How can an antibody grip a surface where acidic side chains, an arginine-bearing loop and exposed hydrophobic residues sit side by side? This site on a DUF3126 domain-containing protein from Hyphomicrobiales poses that problem.

Target: MTSEELTKLTRFFQRTFENTSLAVKPRPRIADSAELYAGEEFLGIVTRIEDEGEVSYDLSMSILDFDLEED

Starting antibody Fv: VH: QVQLVQSGAEVKKPGASVKLSCKASGFTFKRSIISWVRQAPGQGLEWMGEIIVYEGNTNYAQKFQGRVTITADTSTSTAYMELSSLRSEDTAVYYCARAPLPIDDDPLSGNYHPINSWGQGTLVTVSS VL: DIQMTQSPSSLSASVGDKVTITCHASQGIEDALAWYQQKPGKAPKPLIYAADTLESGVPSRFSGGGSGADYTLTISSLQPEDFATYYCQQYYGLRLTFGQGTKVEIK

Computed backbone of the complex, before any changes:
């Protein structure tokens, strides 16, 4: 992904989730993949998908059992 | 505010052990890799090992294998490093450091993340 | 283990100078390389990860480059606060390793 794509994705997540701490960061070994963070917290993987000339992006978040605990 | 707050300075005799603590706050402790890195006076940084907090798995530098033990207590968000059979060459500042652990559907993908937060360091002096 | 070799071990420079530090890995590390700045008595400060991505709040005069086994840190116009020791670190292998450090001193 380009730095421009990462910036656009970051702005999309920030406005959609109303959270300015969200950032999409590059992954060094996977060009079509990036990471979504809230501050210093890893949230999930953003994958660039190109199908029949159309580009889309998937967000995958793994939610662990301990993430659901109220403390 | 991301913080790693380490225990205070230690003075030890050769042959003793030391156990240092590193209290984490401002991030999800279970989603972290905690490394221990030391720096002898006037020397460079030396990675000792790490714990992948969620899984409890450890990786140690070959030089320290058999002498170092890294543990984590998730109930207190605290990592520990114990170094045994201390020698004068073990006199150093010991840092704990955090990297995020991305957890996704492919456990081999995206597992390589740099240290992005450091504790203040703990001086351990080994002298007779 | 992957050995990391920095060059030079030390250098003297003036404010405003361009400074380049190199880091050589004993094998390819696929851009899994970070740079840290350390001042005396302080913990290391992250500067760059993924070979060329600046950490948040790092001035744009810092830049990273290279690929494969050979990487660089460049300071385009040295400032008084940049006099420090710089370390590269690979995080490609299971066992992380640091370069020996490069001390940047005032001339």
């Amino acid at each position: 992904m380009t730095s421009e794509e990462l910036t656009k994705l970051t702005r999309f997540f920030q406005r959609t989730f109303e959270n300015t701490s969200l950032a999409v960061k590059p992954r060094p070994r996977i060009a079509d993949s990036a990471e979504l963070y809230a501050g210093e917290e890893f949230l999930g993987i953003v994958t660039r998908i190109e199908d029949e000339g159309e580009v889309s992006y998937d967000l995958s978040m793994s939610i662990l059992d301990f993430d659901l605990e109220e403390d | 505010q991301v913080q790693l707050v380490q225990s205070g300075a230690e003075v030890k005799k050769p042959g003793a052990s030391v156990k240092l603590s590193c209290k984490a706050s401002g991030f999800t402790f279970k989603r972290s890799i905690i490394s221990w890195v030391r720096q002898a006076p006037g020397q460079g940084l030396e990675w000792m090992g790490e714990i992948i907090v969620y899984e409890g798995n450890t990786n140690y530098a070959q030089k320290f294998q058999g002498r170092v033990t890294i543990t984590a207590d998730t109930s207190t968000s605290t990592a520990y490093m114990e170094l045994s059979s201390l020698r004068s060459e073990d006199t150093a500042v010991y840092y704990c450091a955090r990297a995020p652990l991305p957890i996704d559907d492919d456990p081999l993908s995206g597992n390589y993340h740099p240290i992005n937060s450091w504790g203040q360091g703990t001086l351990v002096t080994v002298s007779s | 283990d992957i050995q990391m070799t920095q060059s030079p071990s030390s250098l003297s420079a003036s404010v405003g100078d361009k400074v380049t530090i190199t880091c050589h890995a004993s094998q390819g590390i696929e851009d899994a390389l970070a740079w840290y700045q350390q001042k005396p008595g302080k913990a290391p400060k992250p500067l760059i990860y993924a070979a060329d991505t600046l950490e948040s709040g790092v001035p744009s005069r810092f830049s990273g480059g290279g690929s494969g086994a050979d990487y660089t840190l460049t300071i385009s116009s040295l400032q008084p606060e940049d006099f420090a020791t710089y370390y590269c670190q690979q995080y490609y292998g299971l066992r992380l390793t640091f370069g020996q450090g490069t001390k940047v001193e005032i001339k």

Every structure and change in binding here is computed, not measured. Binder residues carry VH or VL and are numbered sequentially along each chain; unprefixed residues belong to the target. Each round starts from the running best, initially the starting Fv.

## Round 1

VH Arg31 hydrogen-bonds to the Ser62 backbone, lies against Leu64 and Phe66, and pairs with Asp67. VH Phe27 grazes Glu41; VH Gly110 lacks steady contact. True or false: with arginine in place of VH Phe27, glycine in place of VH Arg31 and valine in place of VH Gly110, binding weakens.

Prediction: True, it should bind far less well. No reliable pose emerges. Losing the VH Arg31 contacts is a plausible cause, though not isolated.

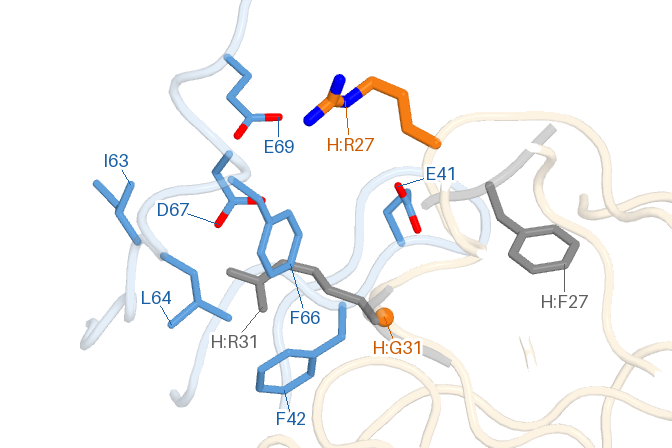
VH Gly31 and VH Arg27 are overlaid on the earlier pose near Glu41, Phe66 and Asp67, with old side chains gray, new ones orange and target residues blue. In every panel, a dashed line is a polar contact in that particular model; the text counts only contacts that most of the models share.

## Round 2

In CDR-H3, VH Pro102 rests on Phe42, while VH Asn111 has no steady partner. Does valine in place of VH Pro102, with tyrosine in place of VH Asn111, damage the interface?

Prediction: No, binding likely benefits, and both mutations carry forward. The valine reaches Glu35 as well as Phe42, and VH Tyr112 meets Pro28, although VH His113 releases Glu35. The loop may settle more favorably.

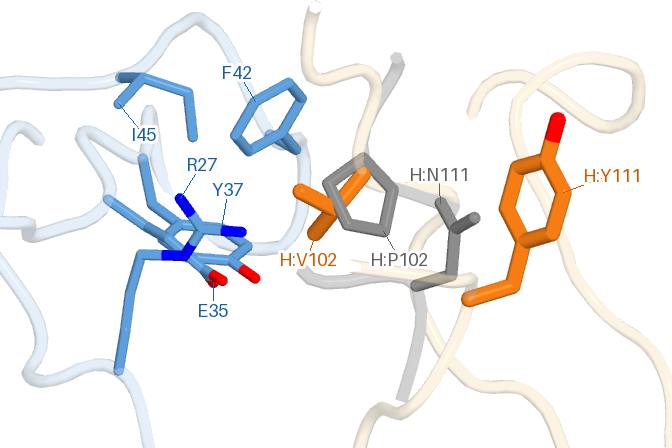
VH Val102 and VH Tyr111 appear with Glu35 and Phe42.

## Round 3

VH Leu108 hydrogen-bonds through its backbone to Arg29, VH Ser109 skims that loop, and VL Gly93 lacks steady contact. Should we expect a boost from arginine in place of VH Leu108, alanine in place of VH Ser109 and serine in place of VL Gly93?

Prediction: Yes, a boost is likely, and all three stay. The alanine takes over the Arg29 bond, while VH Arg108 and VH Asp106 meet Ile30, perhaps enclosing the loop better.

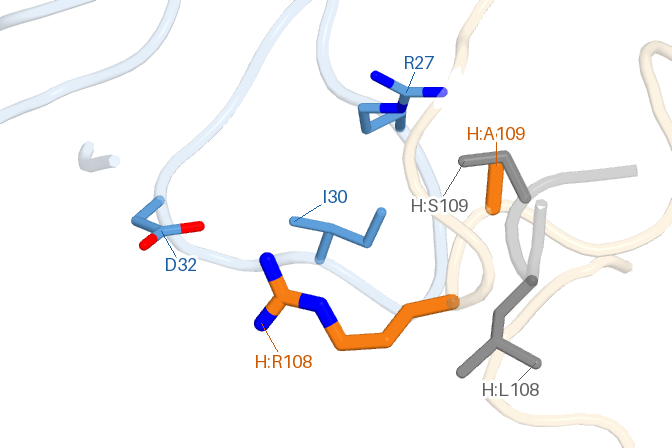
VH Ala109 and VH Arg108 appear with Arg27 and Ile30.

## Round 4

VH Arg108 contacts Ile30, while VH Ala109 and VL Glu30 hold Arg29. Would leucine in place of VH Arg108, serine in place of VH Ala109 and aspartate in place of VL Glu30 help engagement?

Prediction: No, they should hinder it. The Ile30 packing disappears, and the shorter acid touches Arg29 without the former salt bridge. Either loss could matter.

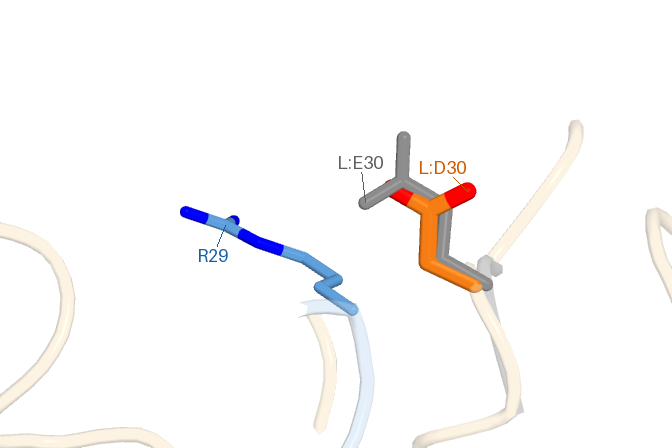
VL Asp30 is shown with Arg29.

## Round 5

VH Arg31 still engages Ser62, Leu64, Phe66 and Asp67; VH Tyr111 has no steady partner. How does phenylalanine in place of VH Arg31, with serine in place of VH Tyr111, look for binding?

Prediction: Very poor; modelled binding deteriorates sharply, with no dependable pose. A ring cannot supply arginine's salt bridge or side-chain hydrogen bond, which may explain the resemblance to round 1.

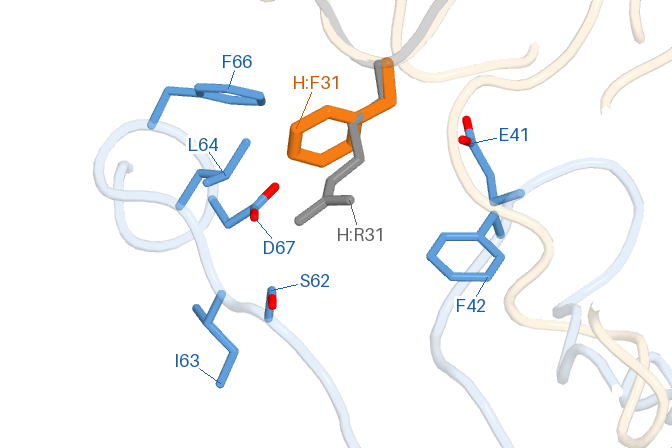
VH Phe31 is overlaid on the earlier pose near Ser62, Phe66 and Asp67.

## Round 6

VH Thr28 hydrogen-bonds to Glu41 through backbone and side chain, and VL Thr53 touches Pro26. What does isoleucine in place of VH Thr28, with alanine in place of VL Thr53, do to binding?

Prediction: It enhances computed binding, and both are kept. Isoleucine retains the backbone bond and leans on Glu41, while alanine still meets Pro26. Neither hydroxyl seems necessary.

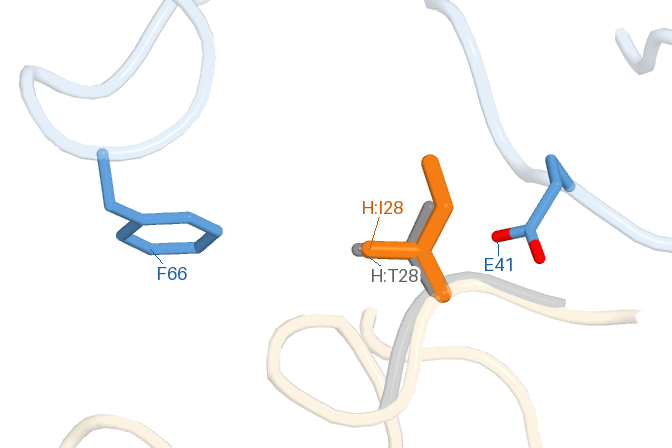
VH Ile28 appears with Glu41 and Phe66.

## Round 7

VH Ile103 covers Ser62 and Leu64, and VH Ala109 lies at the Arg27 loop. True or false: with asparagine in place of VH Ile103 and arginine in place of VH Ala109, the binder falls behind the running best.

Prediction: True, it should bind less well. Asparagine bonds to the Ser62 backbone, but VH Arg31 loses that bond. The new arginine approaches Arg27, probably causing repulsion.

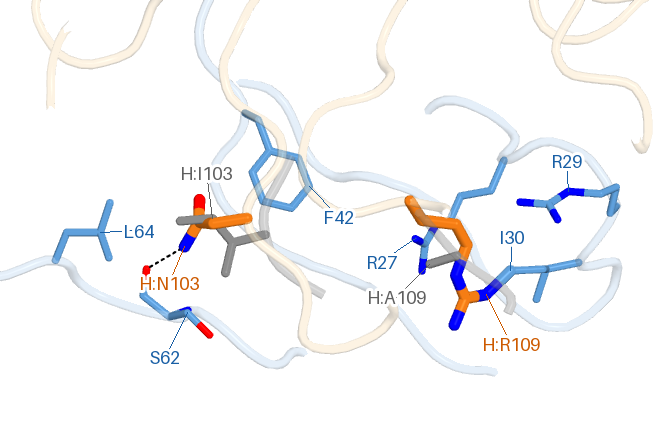
VH Asn103 and VH Arg109 appear with Ser62, Leu64 and Arg27.

## Round 8

VH Arg98 bonds to the Glu40 backbone and pairs with Glu41; VL Tyr92 lies against Arg29. Does glutamate in place of VH Arg98, with glutamine in place of VL Tyr92, damage the interface?

Prediction: Yes, binding likely suffers badly. The glutamate sits near Glu40, presumably repelling it. Glutamine hydrogen-bonds to Arg29, but VL Glu30 loses its salt bridge there.

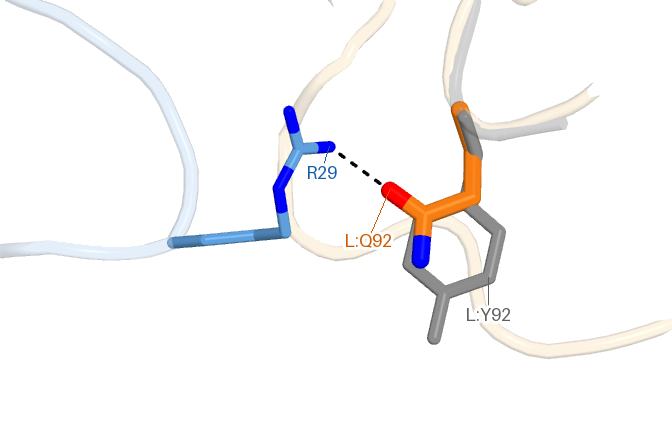
VL Gln92 is shown with Arg29.

## Round 9

VH Val102 touches Glu35 and Phe42, VH Ile103 covers Ser62 and Leu64, and VL Glu30 holds Arg29. Should proline in place of VH Val102, phenylalanine in place of VH Ile103 and aspartate in place of VL Glu30 boost binding?

Prediction: No, expect a steep decline. Proline misses Glu35, phenylalanine misses Ser62, and aspartate keeps the Arg29 salt bridge without the backbone bond. These losses may add up.

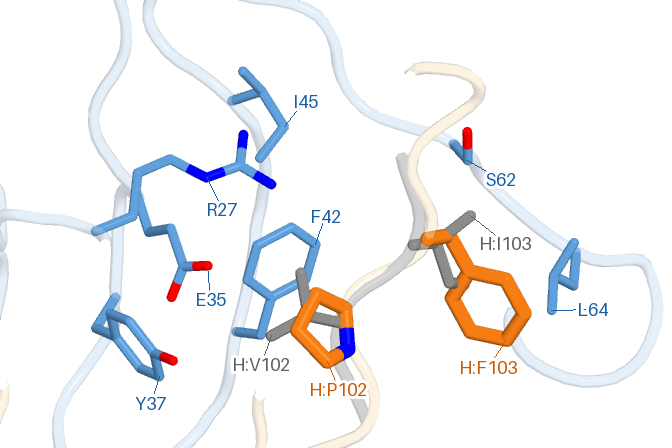
VH Phe103 and VH Pro102 appear with Glu35, Phe42 and Leu64.

## Round 10

VH Lys30 meets Phe66 and Glu69, VH Asp104 pairs with Arg27 and touches Ile45, and VL Ala50 grazes Pro26 and Pro28. Would arginine in place of VH Lys30, serine in place of VH Asp104 and valine in place of VL Ala50 help engagement?

Prediction: No, they should hinder it. Arginine preserves lysine's contacts and valine adds packing. Serine loses Ile45 and offers Arg27 only a hydrogen bond, the likeliest cost.

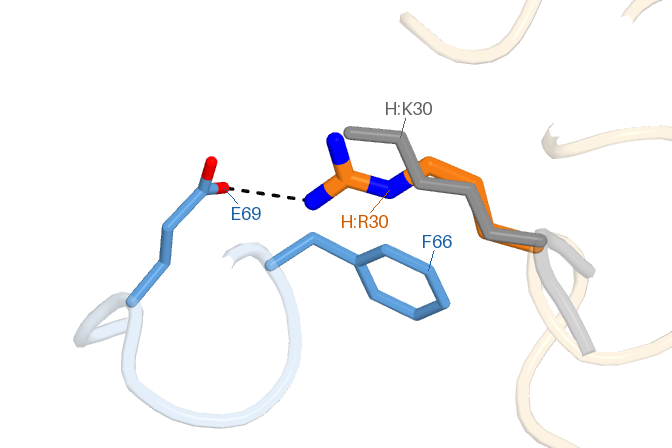
VH Arg30 appears with Phe66 and Glu69.

## Round 11

VH Asn116 hydrogen-bonds to Glu40, VL Asp31 brushes Pro28, and VH Asn57 and VH Pro114 lack steady contacts. How do serine in place of VH Asn57, asparagine in place of VH Pro114, threonine in place of VH Asn116 and asparagine in place of VL Asp31 look?

Prediction: Promising: modelled binding improves, and all four carry forward. The Glu40 bond fades and VL Ala50 settles against Arg27, but the contacts do not clearly explain the gain.

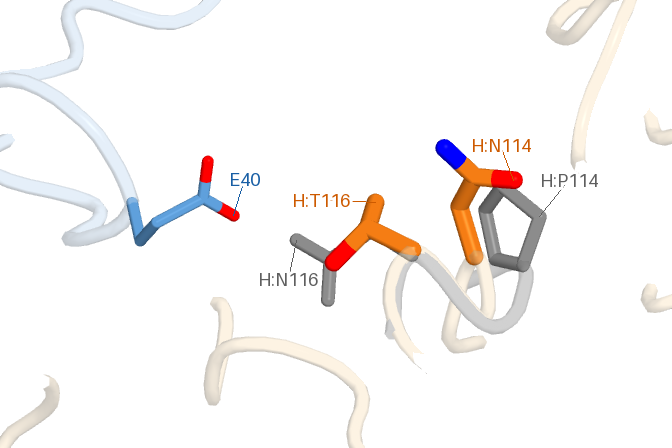
VH Thr116 and VH Asn114 appear with Glu40.

## Round 12

VL Asn31 brushes Pro28, while VL Tyr92 holds Arg29 by packing and a backbone bond. What does valine in place of VL Asn31, with tryptophan in place of VL Tyr92, do to binding?

Prediction: It impairs computed binding. Valine rests on Pro28, and tryptophan touches Arg29 without the bond, perhaps because its bulk shifts the backbone.

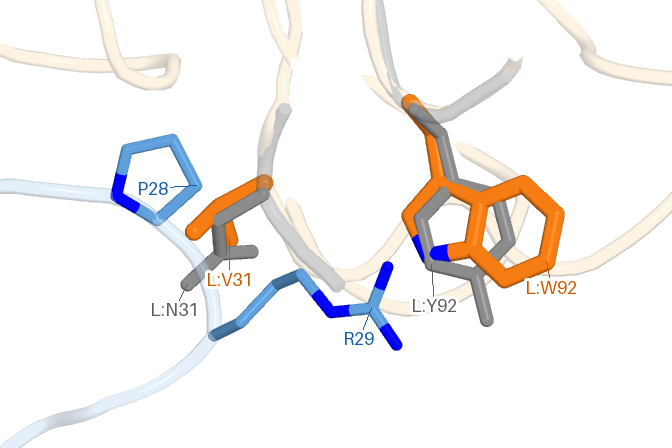
VL Trp92 and VL Val31 appear with Pro28 and Arg29.

## Round 13

VH Ile28 contacts Glu41, VH Pro100 meets Tyr37, and VH Ile103 covers Ser62 and Leu64. True or false: with valine in place of VH Ile28 and leucine in place of both VH Pro100 and VH Ile103, binding weakens.

Prediction: True, a large drop is expected. All three keep their partners, yet VH Ala109 loses its Arg29 bond and VH Tyr112 releases Pro28 and Glu35. CDR-H3 may have changed shape.

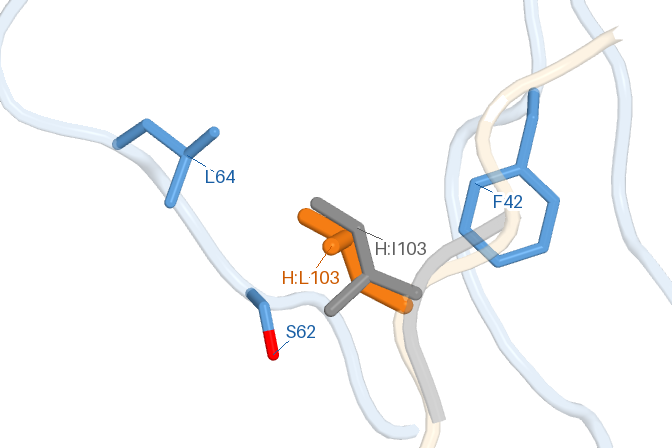
VH Leu103 appears with Phe42, Ser62 and Leu64.

## Round 14

VH Asp106 only skims Ile30, as VH Gly110 does Arg29. Does tyrosine in place of VH Asp106, with asparagine in place of VH Gly110, damage the interface?

Prediction: Yes, binding likely suffers. Neither newcomer makes steady contact, and neighbors lose Ile45 packing and hydrogen bonds to Arg27 and Arg29. The original residues may support the loop's conformation.

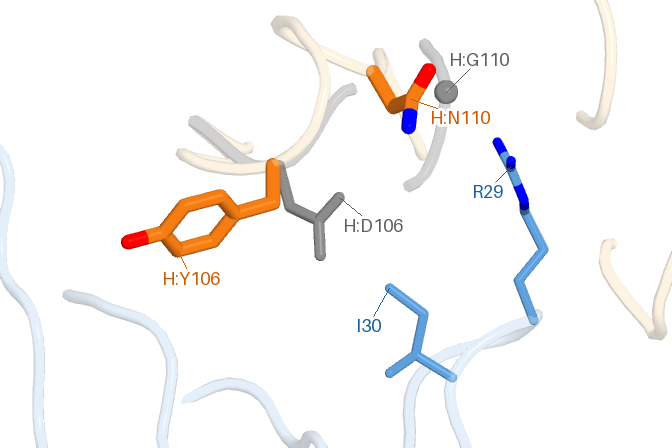
VH Tyr106 and VH Asn110 appear with Arg29 and Ile30.

## Round 15

VH Ile28 leans on Glu41, VL Ala50 on Arg27, and VL Tyr92 on Arg29. Should asparagine in place of VH Ile28, tyrosine in place of VL Ala50 and glutamine in place of VL Tyr92 boost binding?

Prediction: No, expect a severe decline. Asparagine and glutamine make hydrogen bonds but lose packing. The new tyrosine spans Pro26 to Pro28, possibly displacing CDR-H3, which loses bonds to Arg27, Arg29 and Glu35.

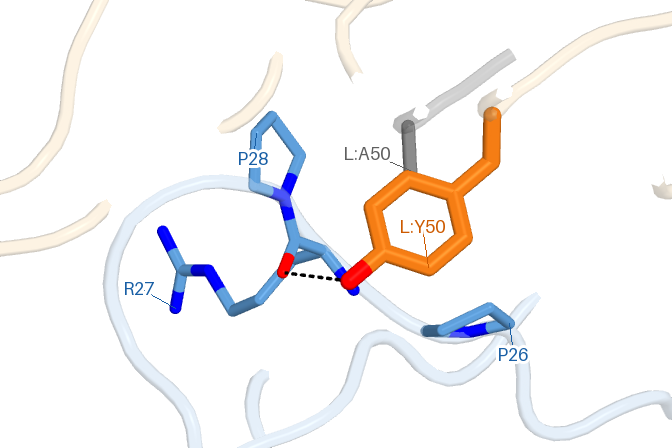
VL Tyr50 appears with Pro26, Arg27 and Pro28.

## Round 16

VH Arg98 holds Glu40 and Glu41; VL Asn31 brushes Pro28. Would glutamine in place of VH Arg98, with tyrosine in place of VL Asn31, help engagement?

Prediction: No, it should hinder engagement. Tyrosine reaches Pro28, but glutamine finds no steady partner. Together with round 8, this suggests the acidic pair favors a positive charge.

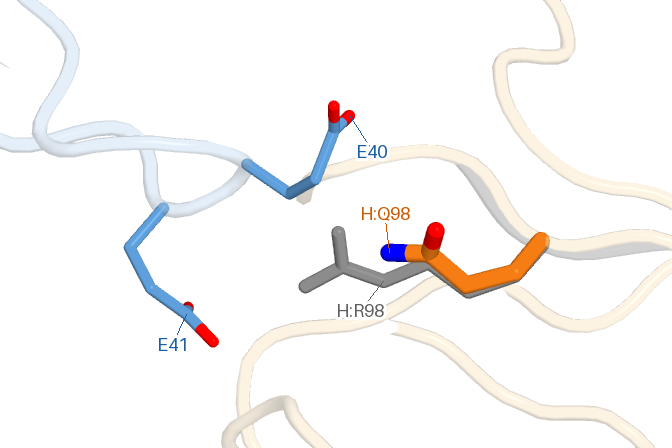
VH Gln98 appears with Glu40 and Glu41.

## Round 17

VH Lys30 touches Phe66, VH Tyr111 grazes Arg29, and VL Ala53 meets Pro26. How do arginine in place of VH Lys30, proline in place of VH Tyr111 and serine in place of VL Ala53 look?

Prediction: Unremarkable, with modelled binding about the same, so the running best stands. Arginine pairs with Glu69, perhaps offsetting looser contact with Pro26 and Arg27.

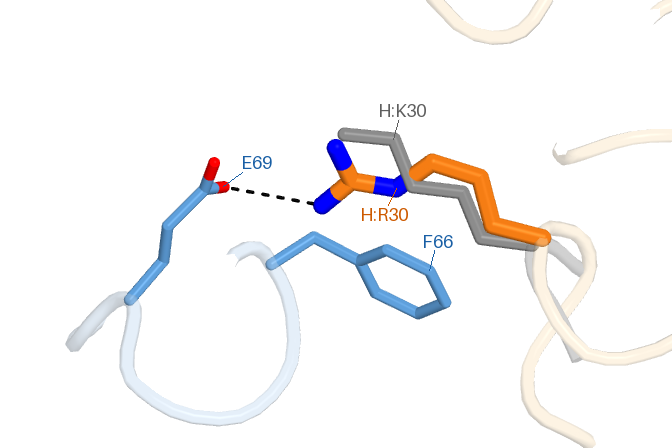
VH Arg30 is shown with Phe66 and Glu69.

## Round 18

VH Lys30 and VL Ala53 again start against Phe66 and Pro26, respectively. What does arginine in place of VH Lys30, with serine in place of VL Ala53, do to binding?

Prediction: It leaves computed binding essentially unchanged, and neither is kept. The Glu69 salt bridge returns and Pro26 contact loosens. Comparison with round 17 suggests that VH position 111 tolerates proline.

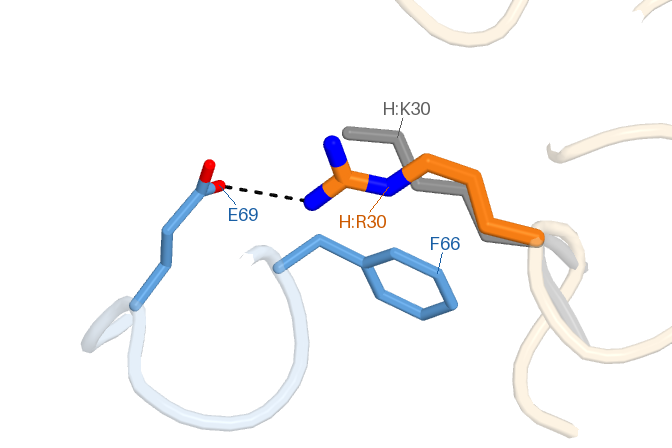
VH Arg30 is drawn with Phe66 and Glu69.

## What this target wants

The overall best comes from round 11 and includes the mutations of rounds 2, 3 and 6. It is predicted to bind far better than the start, with a confidently modelled interface.

Final design: VH: QVQLVQSGAEVKKPGASVKLSCKASGFIFKRSIISWVRQAPGQGLEWMGEIIVYEGSTNYAQKFQGRVTITADTSTSTAYMELSSLRSEDTAVYYCARAPLVIDDDPRAGYYHNITSWGQGTLVTVSS VL: DIQMTQSPSSLSASVGDKVTITCHASQGIENALAWYQQKPGKAPKPLIYAADALESGVPSRFSGGGSGADYTLTISSLQPEDFATYYCQQYYSLRLTFGQGTKVEIK

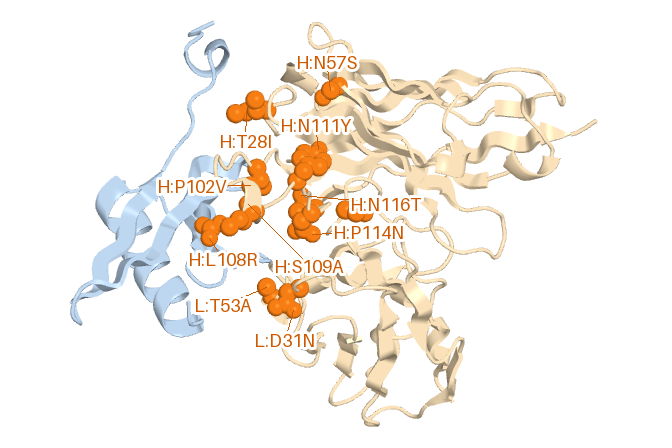
The whole complex shows the target in pale blue, the binder in pale orange and the mutated side chains as orange spheres.

The predictions favor matched charges: VH Arg31 facing Asp67, VH Arg98 facing Glu40 and Glu41, VH Asp104 facing Arg27, and VL Glu30 facing Arg29. They also favor compact nonpolar packing, with VH Ile28 on Glu41, VH Pro100 on Tyr37, VH Val102 on Phe42 and VH Ile103 on Leu64. VH Ala109, VH Tyr112, VL Ala50 and VL Tyr92 hold the arginine-bearing loop.

They disfavor removing those charges, bringing like charges together, and adding bulk that may disturb CDR-H3, even where a local contact is gained. Because the mutations come in groups, each single-position preference remains an inference.